# Substitutions in a minibinder against a PaaI family thioesterase

The starting design, a 94-residue minibinder, lay with two helices across a PaaI family thioesterase from an uncultured Psychroserpens species. A short binder strand paired with the target's exposed strand edge, and a third helix rested nearby.

Target sequence: MKTLGAQLISITKGEVVISCTLNDTLTQQHGYFHAGVITSIADVACGYAALSTMPDGSDVLTVEFKTNFIRAAETDTIVAKGSVIKSGRTLTFCEGVVTNKAEDVIYATMQATMICLKPKL

Starting design: DHSSSSSLESFLKLFFALYEILLRLAEQVEERFRKENGKKAKKSFKFHLRQMMNYFFRFLLSSFFNGGSGSMSYHMSKEDFELMKKLADDDDDN

Predicted structure:
């Protein structure tokens, strides 16, 4: 069975690594990943990284992010790593980086703020 | 404009493909948590995905038709926060 397009590589407390493999639907011309796909994968990585530090049953929302597109993603596979920088009582601050598989070329960076919605009792 | 119509069709294909990929990714995350941490399930997969699809629809549409820029940003409004919080309460069905 072929790759599903995006795969969870690892998840630990405060860090999530995701890969996304190129297919015809995720790109149009020239074999580049669309900026919206790059941003979405980075946001997911940050969101799940934040969630991994929150109490069981919590919800997470993205309060804000900024994604800078550093270089066109001319590669078969991108890797997004979301990391918690600081986990507060309500807000969790994350960084995201999108690279090639070898992690030596940076395609995008993200700064994101997540908010924890605690479970109802 | 016929060019805009063709671009909209391509955008919708991208949008729904992205949704399916993110859904499958969330299933992998939930399975990994279940296997590694026992039965500590997180509830936020569908809630976070719903938020993402809402604001990504707006941002992706703008970026897709207006061309790319050096950055993309999002900031949640007070109205969106209150709506998402209400939806989170309804999803718990209390």
């Amino acid at each position: 069975m072929k790759t599903l397009g995006a795969q969870l590589i690892s998840i630990t407390k405060g860090e999530v690594v995701i890969s996304c493999t190129l297919n015809d639907t995720l790109t149009q011309q020239h074999g580049y990943f669309h900026a919206g796909v790059i941003t979405s994968i980075a946001d997911v990585a940050c969101g799940y990284a934040a969630l991994s530090t929150m109490p069981d049953g919590s919800d997470v929302l993205t309060v804000e992010f900024k994604t800078n597109f550093i270089r066109a993603a001319e590669t078969d596979t991108i890797v997004a790593k979301g990391s918690v920088i600081k986990s507060g009582r309500t807000l969790t601050f994350c960084e995201g980086v999108v690279t090639n598989k070898a992690e030596d070329v940076i395609y995008a960076t993200m700064q994101a703020t997540m908010i924890c919605l605690k479970p109802k009792l | 404009d016929h060019s805009s119509s063709s671009s909209l069709e391509s955008f919708l294909k991208l949008f729904f493909a992205l949704y399916e990929i993110l859904l499958r990714l969330a299933e992998q995350v939930e399975e990994r948590f279940r296997k590694e941490n026992g039965k500590k399930a997180k509830k936020s997969f569908k809630f976070h995905l719903r938020q993402m699809m809402n604001y990504f629809f707006r941002f992706l549409l703008s970026s897709f038709f207006n061309g790319g820029s050096g950055s993309m940003s999002y900031h949640m409004s007070k109205e969106d926060f209150e709506l998402m919080k209400k939806l989170a309460d309804d999803d718990d069905d209390n």

All structures and changes in binding described here were computed, not measured. Each design was compared with the parent, the best design up to that point, and its substitutions were carried forward only where stated.

## 1. L14I+F64L

Binder L14, in the first helix, packed against target L26 and H34; F64, in the second, also met H34. In silico, the variant's affinity was on par with the parent's. Isoleucine retained H34 while leucine made no lasting contact, suggesting that the lost packing contributed little.

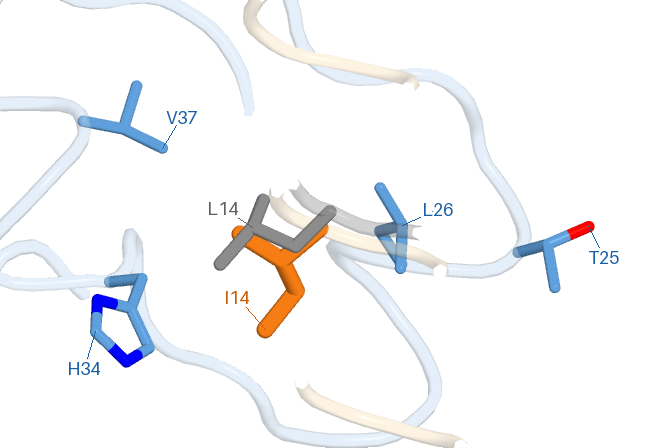
L14I beside target L26 and H34, with the old side chain gray, the new one orange and target residues blue. In every panel, a dashed line is a polar contact in that particular model; the discussion ignores those that don't recur across predictions.

## 2. L60I+N94I

Binder L60, in the second helix, rested on target G36, while the terminal N94 had no regular partner. The variant was predicted to bind about equally well. I60 only grazed G36 and I94 stayed free, so close packing at position 60 appeared dispensable.

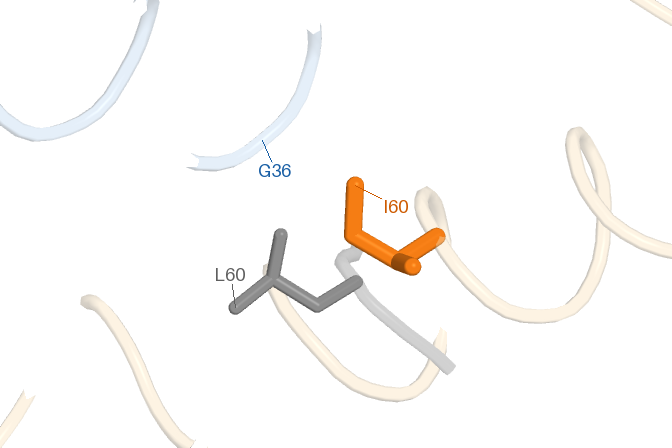
L60I beside target G36.

## 3. F33L+H75K

Binder F33, in the first helix, contacted target I11 and S52; H75, on the strand, hydrogen-bonded to target E64. Modelled binding remained comparable. Leucine kept I11, and lysine lay against E64 without the hydrogen bond. Preserving hydrophobic contact and placing a positive charge near the glutamate may have sufficed.

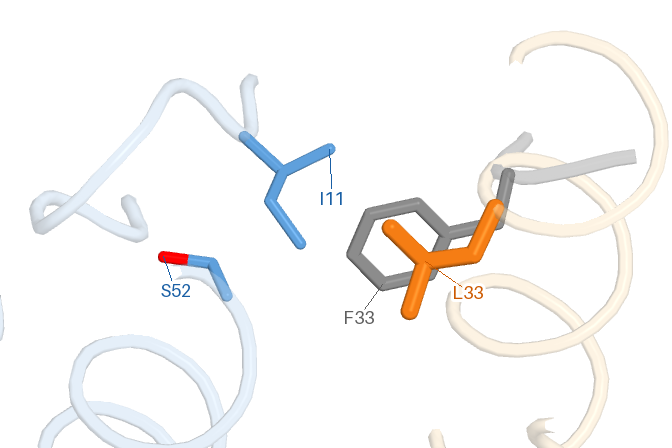
F33L beside target I11 and S52.

## 4. F33L+G70F

Binder F33 met target I11 and S52, and G70, just before the strand, formed a backbone hydrogen bond with target F69. The variant was expected to hold the target far more loosely than the parent, and no reliable bound arrangement emerged. Since design 3 tolerated F33L, G70F was the likelier cause. Glycine permits backbone angles and close approaches that phenylalanine cannot easily match.

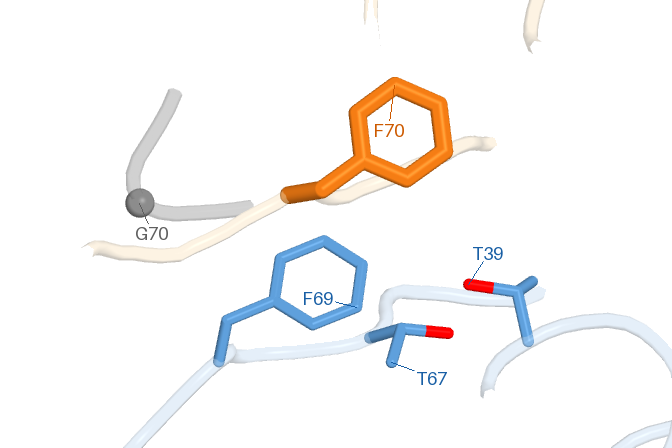
G70F, laid onto the parent's pose, near target T39, T67 and F69.

## 5. S10A

Binder S10, early in the first helix, had no persistent target contact. The substitution seemed inconsequential for predicted binding. Alanine also stayed clear of the target, so removing the hydroxyl presumably cost nothing at the interface.

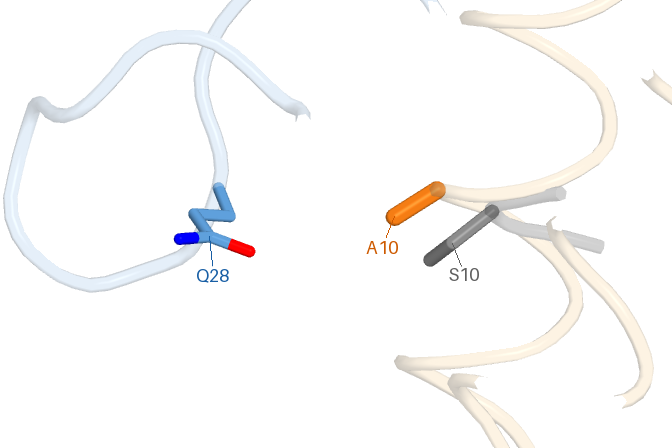
S10A near target Q28.

## 6. F45V

Binder F45, in the second helix, only brushed target Y48. Against the target, F45V was a predicted improvement and became the parent. Valine packed against Y48, suggesting that a compact hydrophobic side chain fitted beside the tyrosine better than another ring.

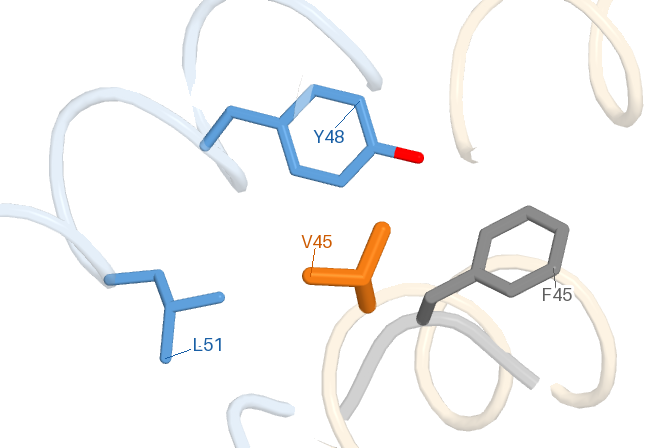
F45V beside target Y48 and L51.

## 7. L25I+Y74N

Binder L25, in the first helix, packed against target L8 and I18. On the strand, Y74 covered target T62, V63 and F65. In silico, affinity declined relative to the parent. I25 traded L8 for target A6, Q7, V44 and Y48, while N74 kept its packing and backbone bond with F65 but lost T62 and V63. Binder V45 also left Y48. Losing aromatic cover may have mattered, but neither substitution was tested alone.

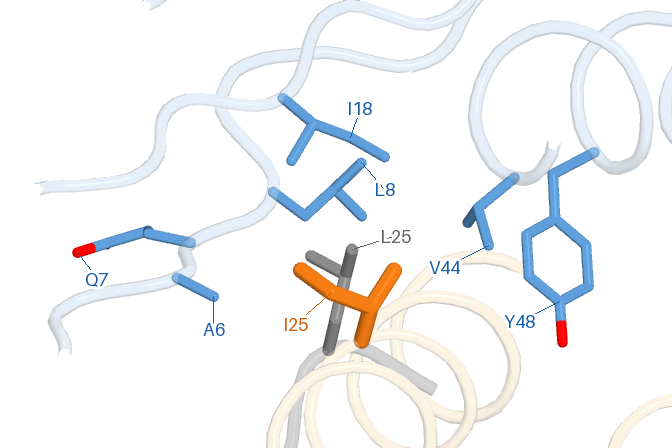
L25I among target A6, Q7, L8, I18, V44 and Y48.

## 8. Q51N+M72I

Binder Q51, in the second helix, touched target L61 and hydrogen-bonded to the T62 backbone. M72, on the strand, packed against target T39 and F69. The variant was predicted to bind about as well as the parent. The shorter side chains lost T62 and T39, but I72 kept its backbone bond to target T67. Strand pairing perhaps mattered more than side-chain reach.

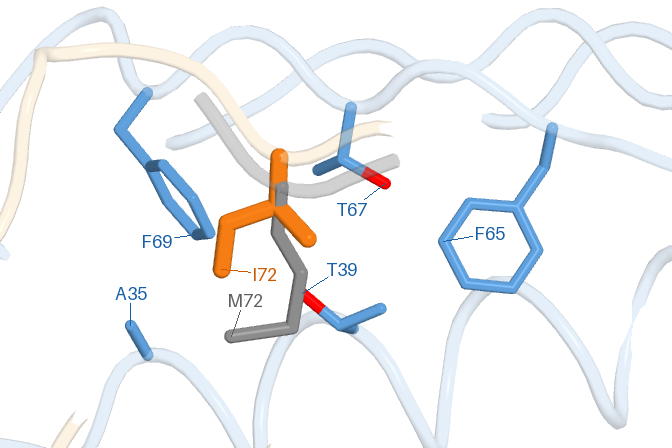
M72I beside target T39, T67 and F69.

## 9. L18V

Binder L18, in the first helix, packed against target S40. Computed binding remained comparable after L18V. Valine only skimmed target V37 and S40, but binder L22 now met S40, possibly compensating for the smaller side chain.

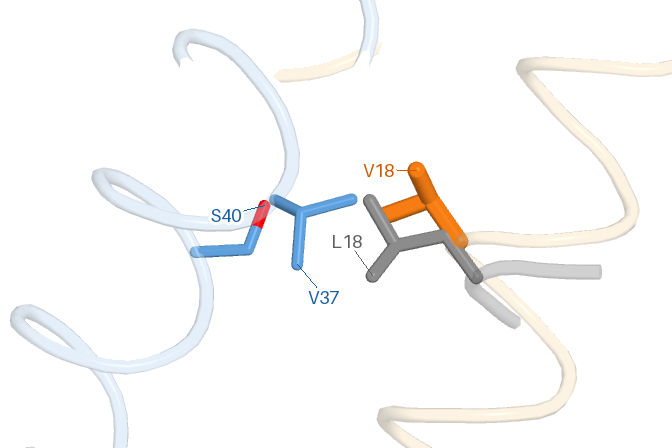
L18V beside target V37 and S40.

## 10. K39Y

Binder K39, in the loop between the first two helices, had no stable target contact. After K39Y, the binder was expected to hold on about as tightly as the parent. Tyrosine found no partner either, consistent with this position contributing little at this stage.

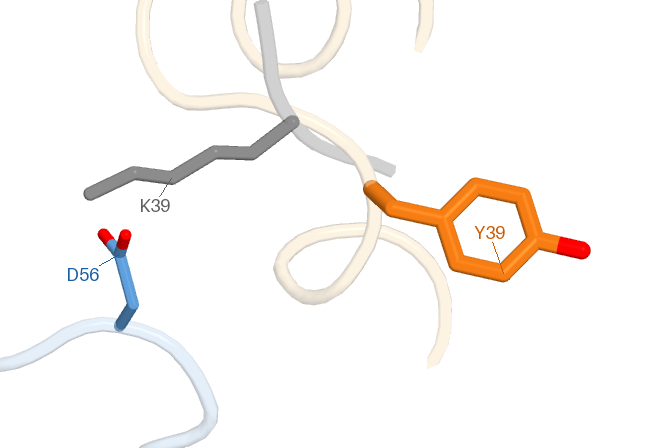
K39Y near target D56.

## 11. H48F+S63I

In the second helix, binder H48 contacted target D43 and V60 and hydrogen-bonded to T62, whereas S63 had no regular partner. The pair seemed favorable to predicted binding and was carried forward. F48 packed against target V44, G47, Y48 and V60, and I63 reached target A35 and G36. Burying these largely nonpolar surfaces plausibly outweighed the lost hydrogen bonds from binder H48 and Q51 to T62, although the credit could not be divided.

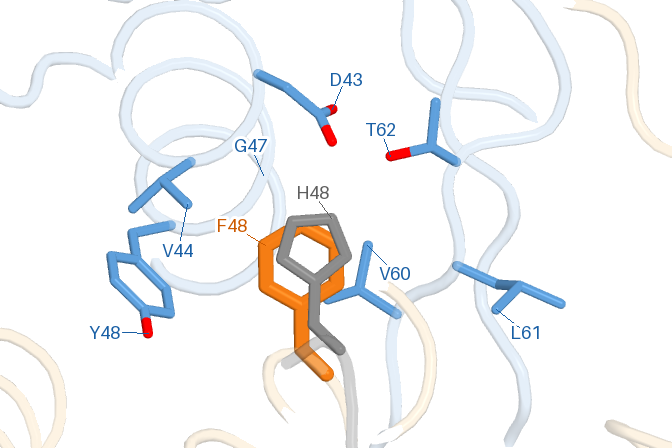
H48F among target V44, G47, Y48, V60 and T62.

## 12. N37F+F47I

Binder N37, ending the first helix, touched target D56; F47, in the second, lay against target D59 and L117. The result was a predicted improvement, and this design became the parent. F37 packed against target I11 and T12, while I47 barely reached target L61. Extending the hydrophobic cover or withdrawing a ring from an aspartate could each have helped, but the two were not separated.

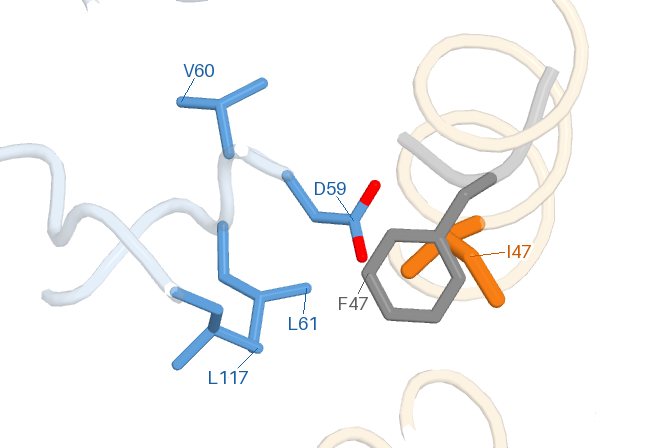
F47I near target D59, V60, L61 and L117.

## 13. L14V

Binder L14 now contacted target L26, H30 and F33. In silico, the L14V variant's affinity matched the parent's. Valine retained these partners and added target Y32. Together with design 1, this suggested a site that accepted several branched hydrophobic side chains.

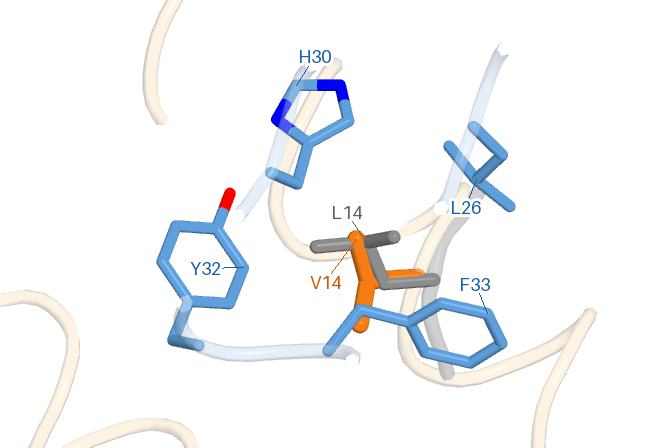
L14V beside target L26, H30, Y32 and F33.

## 14. S73T

Binder S73, on the strand, lightly touched target F65 and K66. The variant was predicted to bind about equally well. Threonine, which generally suits strands, packed against K66, but its extra methyl group apparently added little.

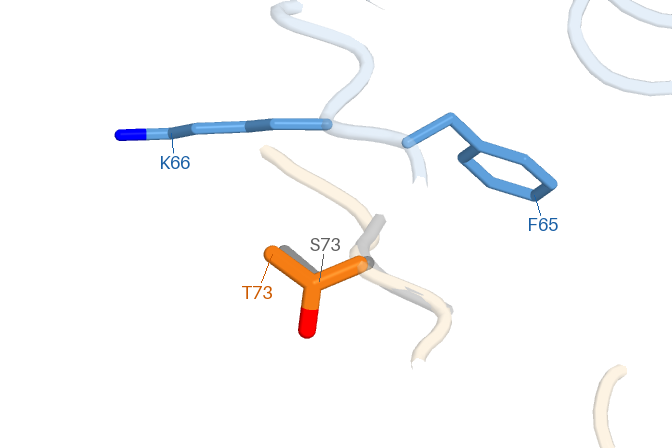
S73T beside target F65 and K66.

## 15. M72I+M76I

Binder M72 packed against target A35, T39 and F69, and M76, just beyond the strand, against target V63. Modelled binding remained comparable. I72 kept F69 but lost A35 and T39, while I76 still met V63. The backbone bonds to target T67 and V63 survived, again suggesting that pairing mattered more than methionine's length.

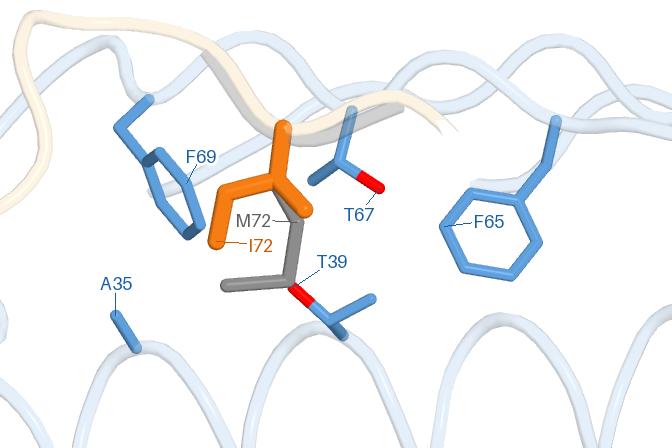
M72I beside target A35, T39, T67 and F69.

## 16. K39L+V45F

In this parent, binder K39 hydrogen-bonded to the backbone of target L51 and M54 and formed a salt bridge with target D56. Binder V45 packed against target Y48. The variant was expected to hold on far more loosely than the parent. L39 merely touched D56, and F45 still met Y48. Leucine could not replace the polar bonds lysine had acquired since design 10, but V45F also reversed an earlier gain, so both may have contributed.

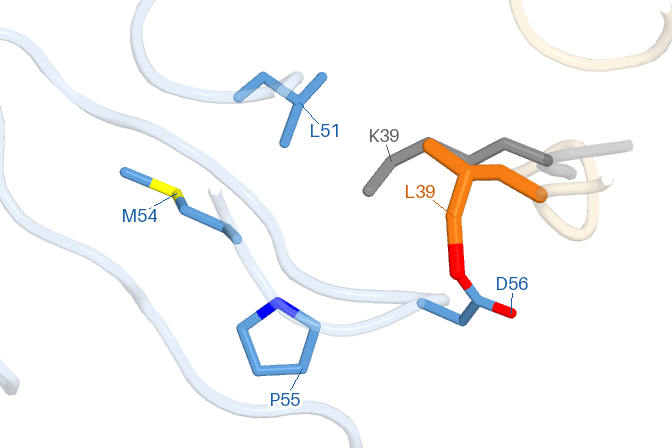
K39L near target L51, M54 and D56.

## 17. L18E+F33W

Binder L18 packed against target V37, and binder F33 against target I11, L51 and S52. The pair seemed strongly unfavorable to predicted binding. E18 exchanged its V37 packing for a hydrogen bond to target S40, while W33 added target Y48. Partly burying a charge or crowding in a larger ring might have outweighed these new contacts; neither substitution was isolated.

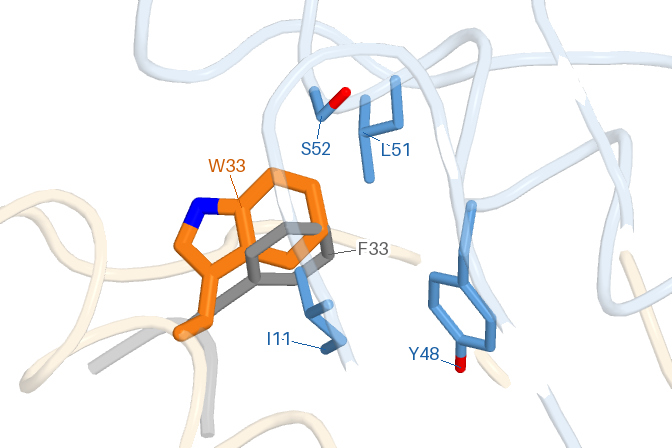
F33W among target I11, Y48, L51 and S52.

## 18. R32A+F64V

Binder R32, in the first helix, lay along target L8 and I11, and binder F64 touched target Y32. The prediction showed essentially no change from the parent. Alanine scarcely reached L8 and I11, while valine retained Y32. Neither large side chain appeared essential, though new packing of binder F37 against target K13 and S52 may have compensated.

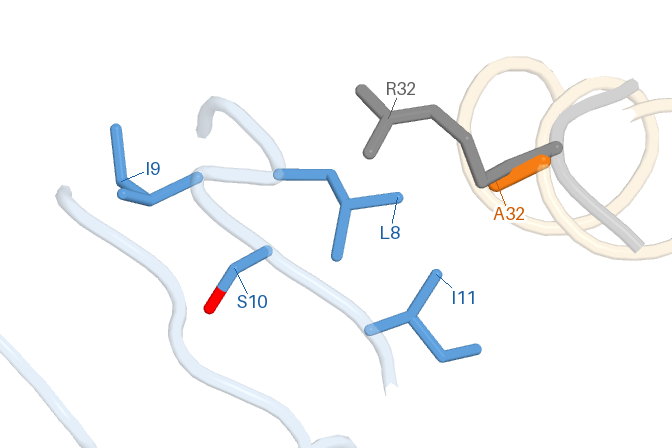
R32A beside target L8 and I11.

## The final design and the target's preferences

Design 12 was the best overall. It carried N37F+F45V+F47I+H48F+S63I and was predicted to bind far better than the starting design, with a confidently modelled interface.

Final design: DHSSSSSLESFLKLFFALYEILLRLAEQVEERFRKEFGKKAKKSVKIFLRQMMNYFFRFLLSIFFNGGSGSMSYHMSKEDFELMKKLADDDDDN

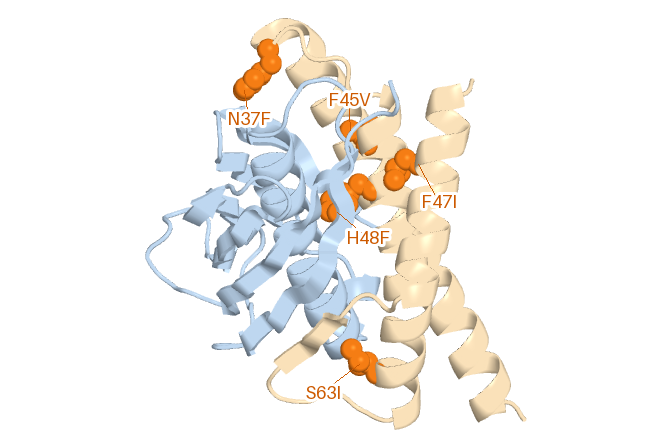
The final complex, with the target pale blue, the binder pale orange and side chains differing from the start as orange spheres.

The predictions favored hydrophobic cover over the target's L8, I11, V44, Y48 and V60, supplied by binder L25, V29, F33, M52 and their neighbors. Valine was preferred to phenylalanine at binder position 45. Phenylalanines at 37 and 48 and isoleucines at 47 and 63 belonged to favorable pairs, although I63 finally rested on target Y32 and I47 made little contact.

The predictions also favored preserving backbone pairing from binder G70, M72, Y74 and M76 to target F69, T67, F65 and V63, with glycine at 70 and probably an aromatic residue at 74. Lysine suited binder position 39 once it engaged target D56, while positions 14, 64 and 72 tolerated other hydrophobic residues.

The substitutions to avoid, on these predictions, were bulk at binder position 70 and the pairs L25I+Y74N, K39L+V45F and L18E+F33W. The last showed that a new hydrogen bond and a larger ring did not guarantee better predicted binding.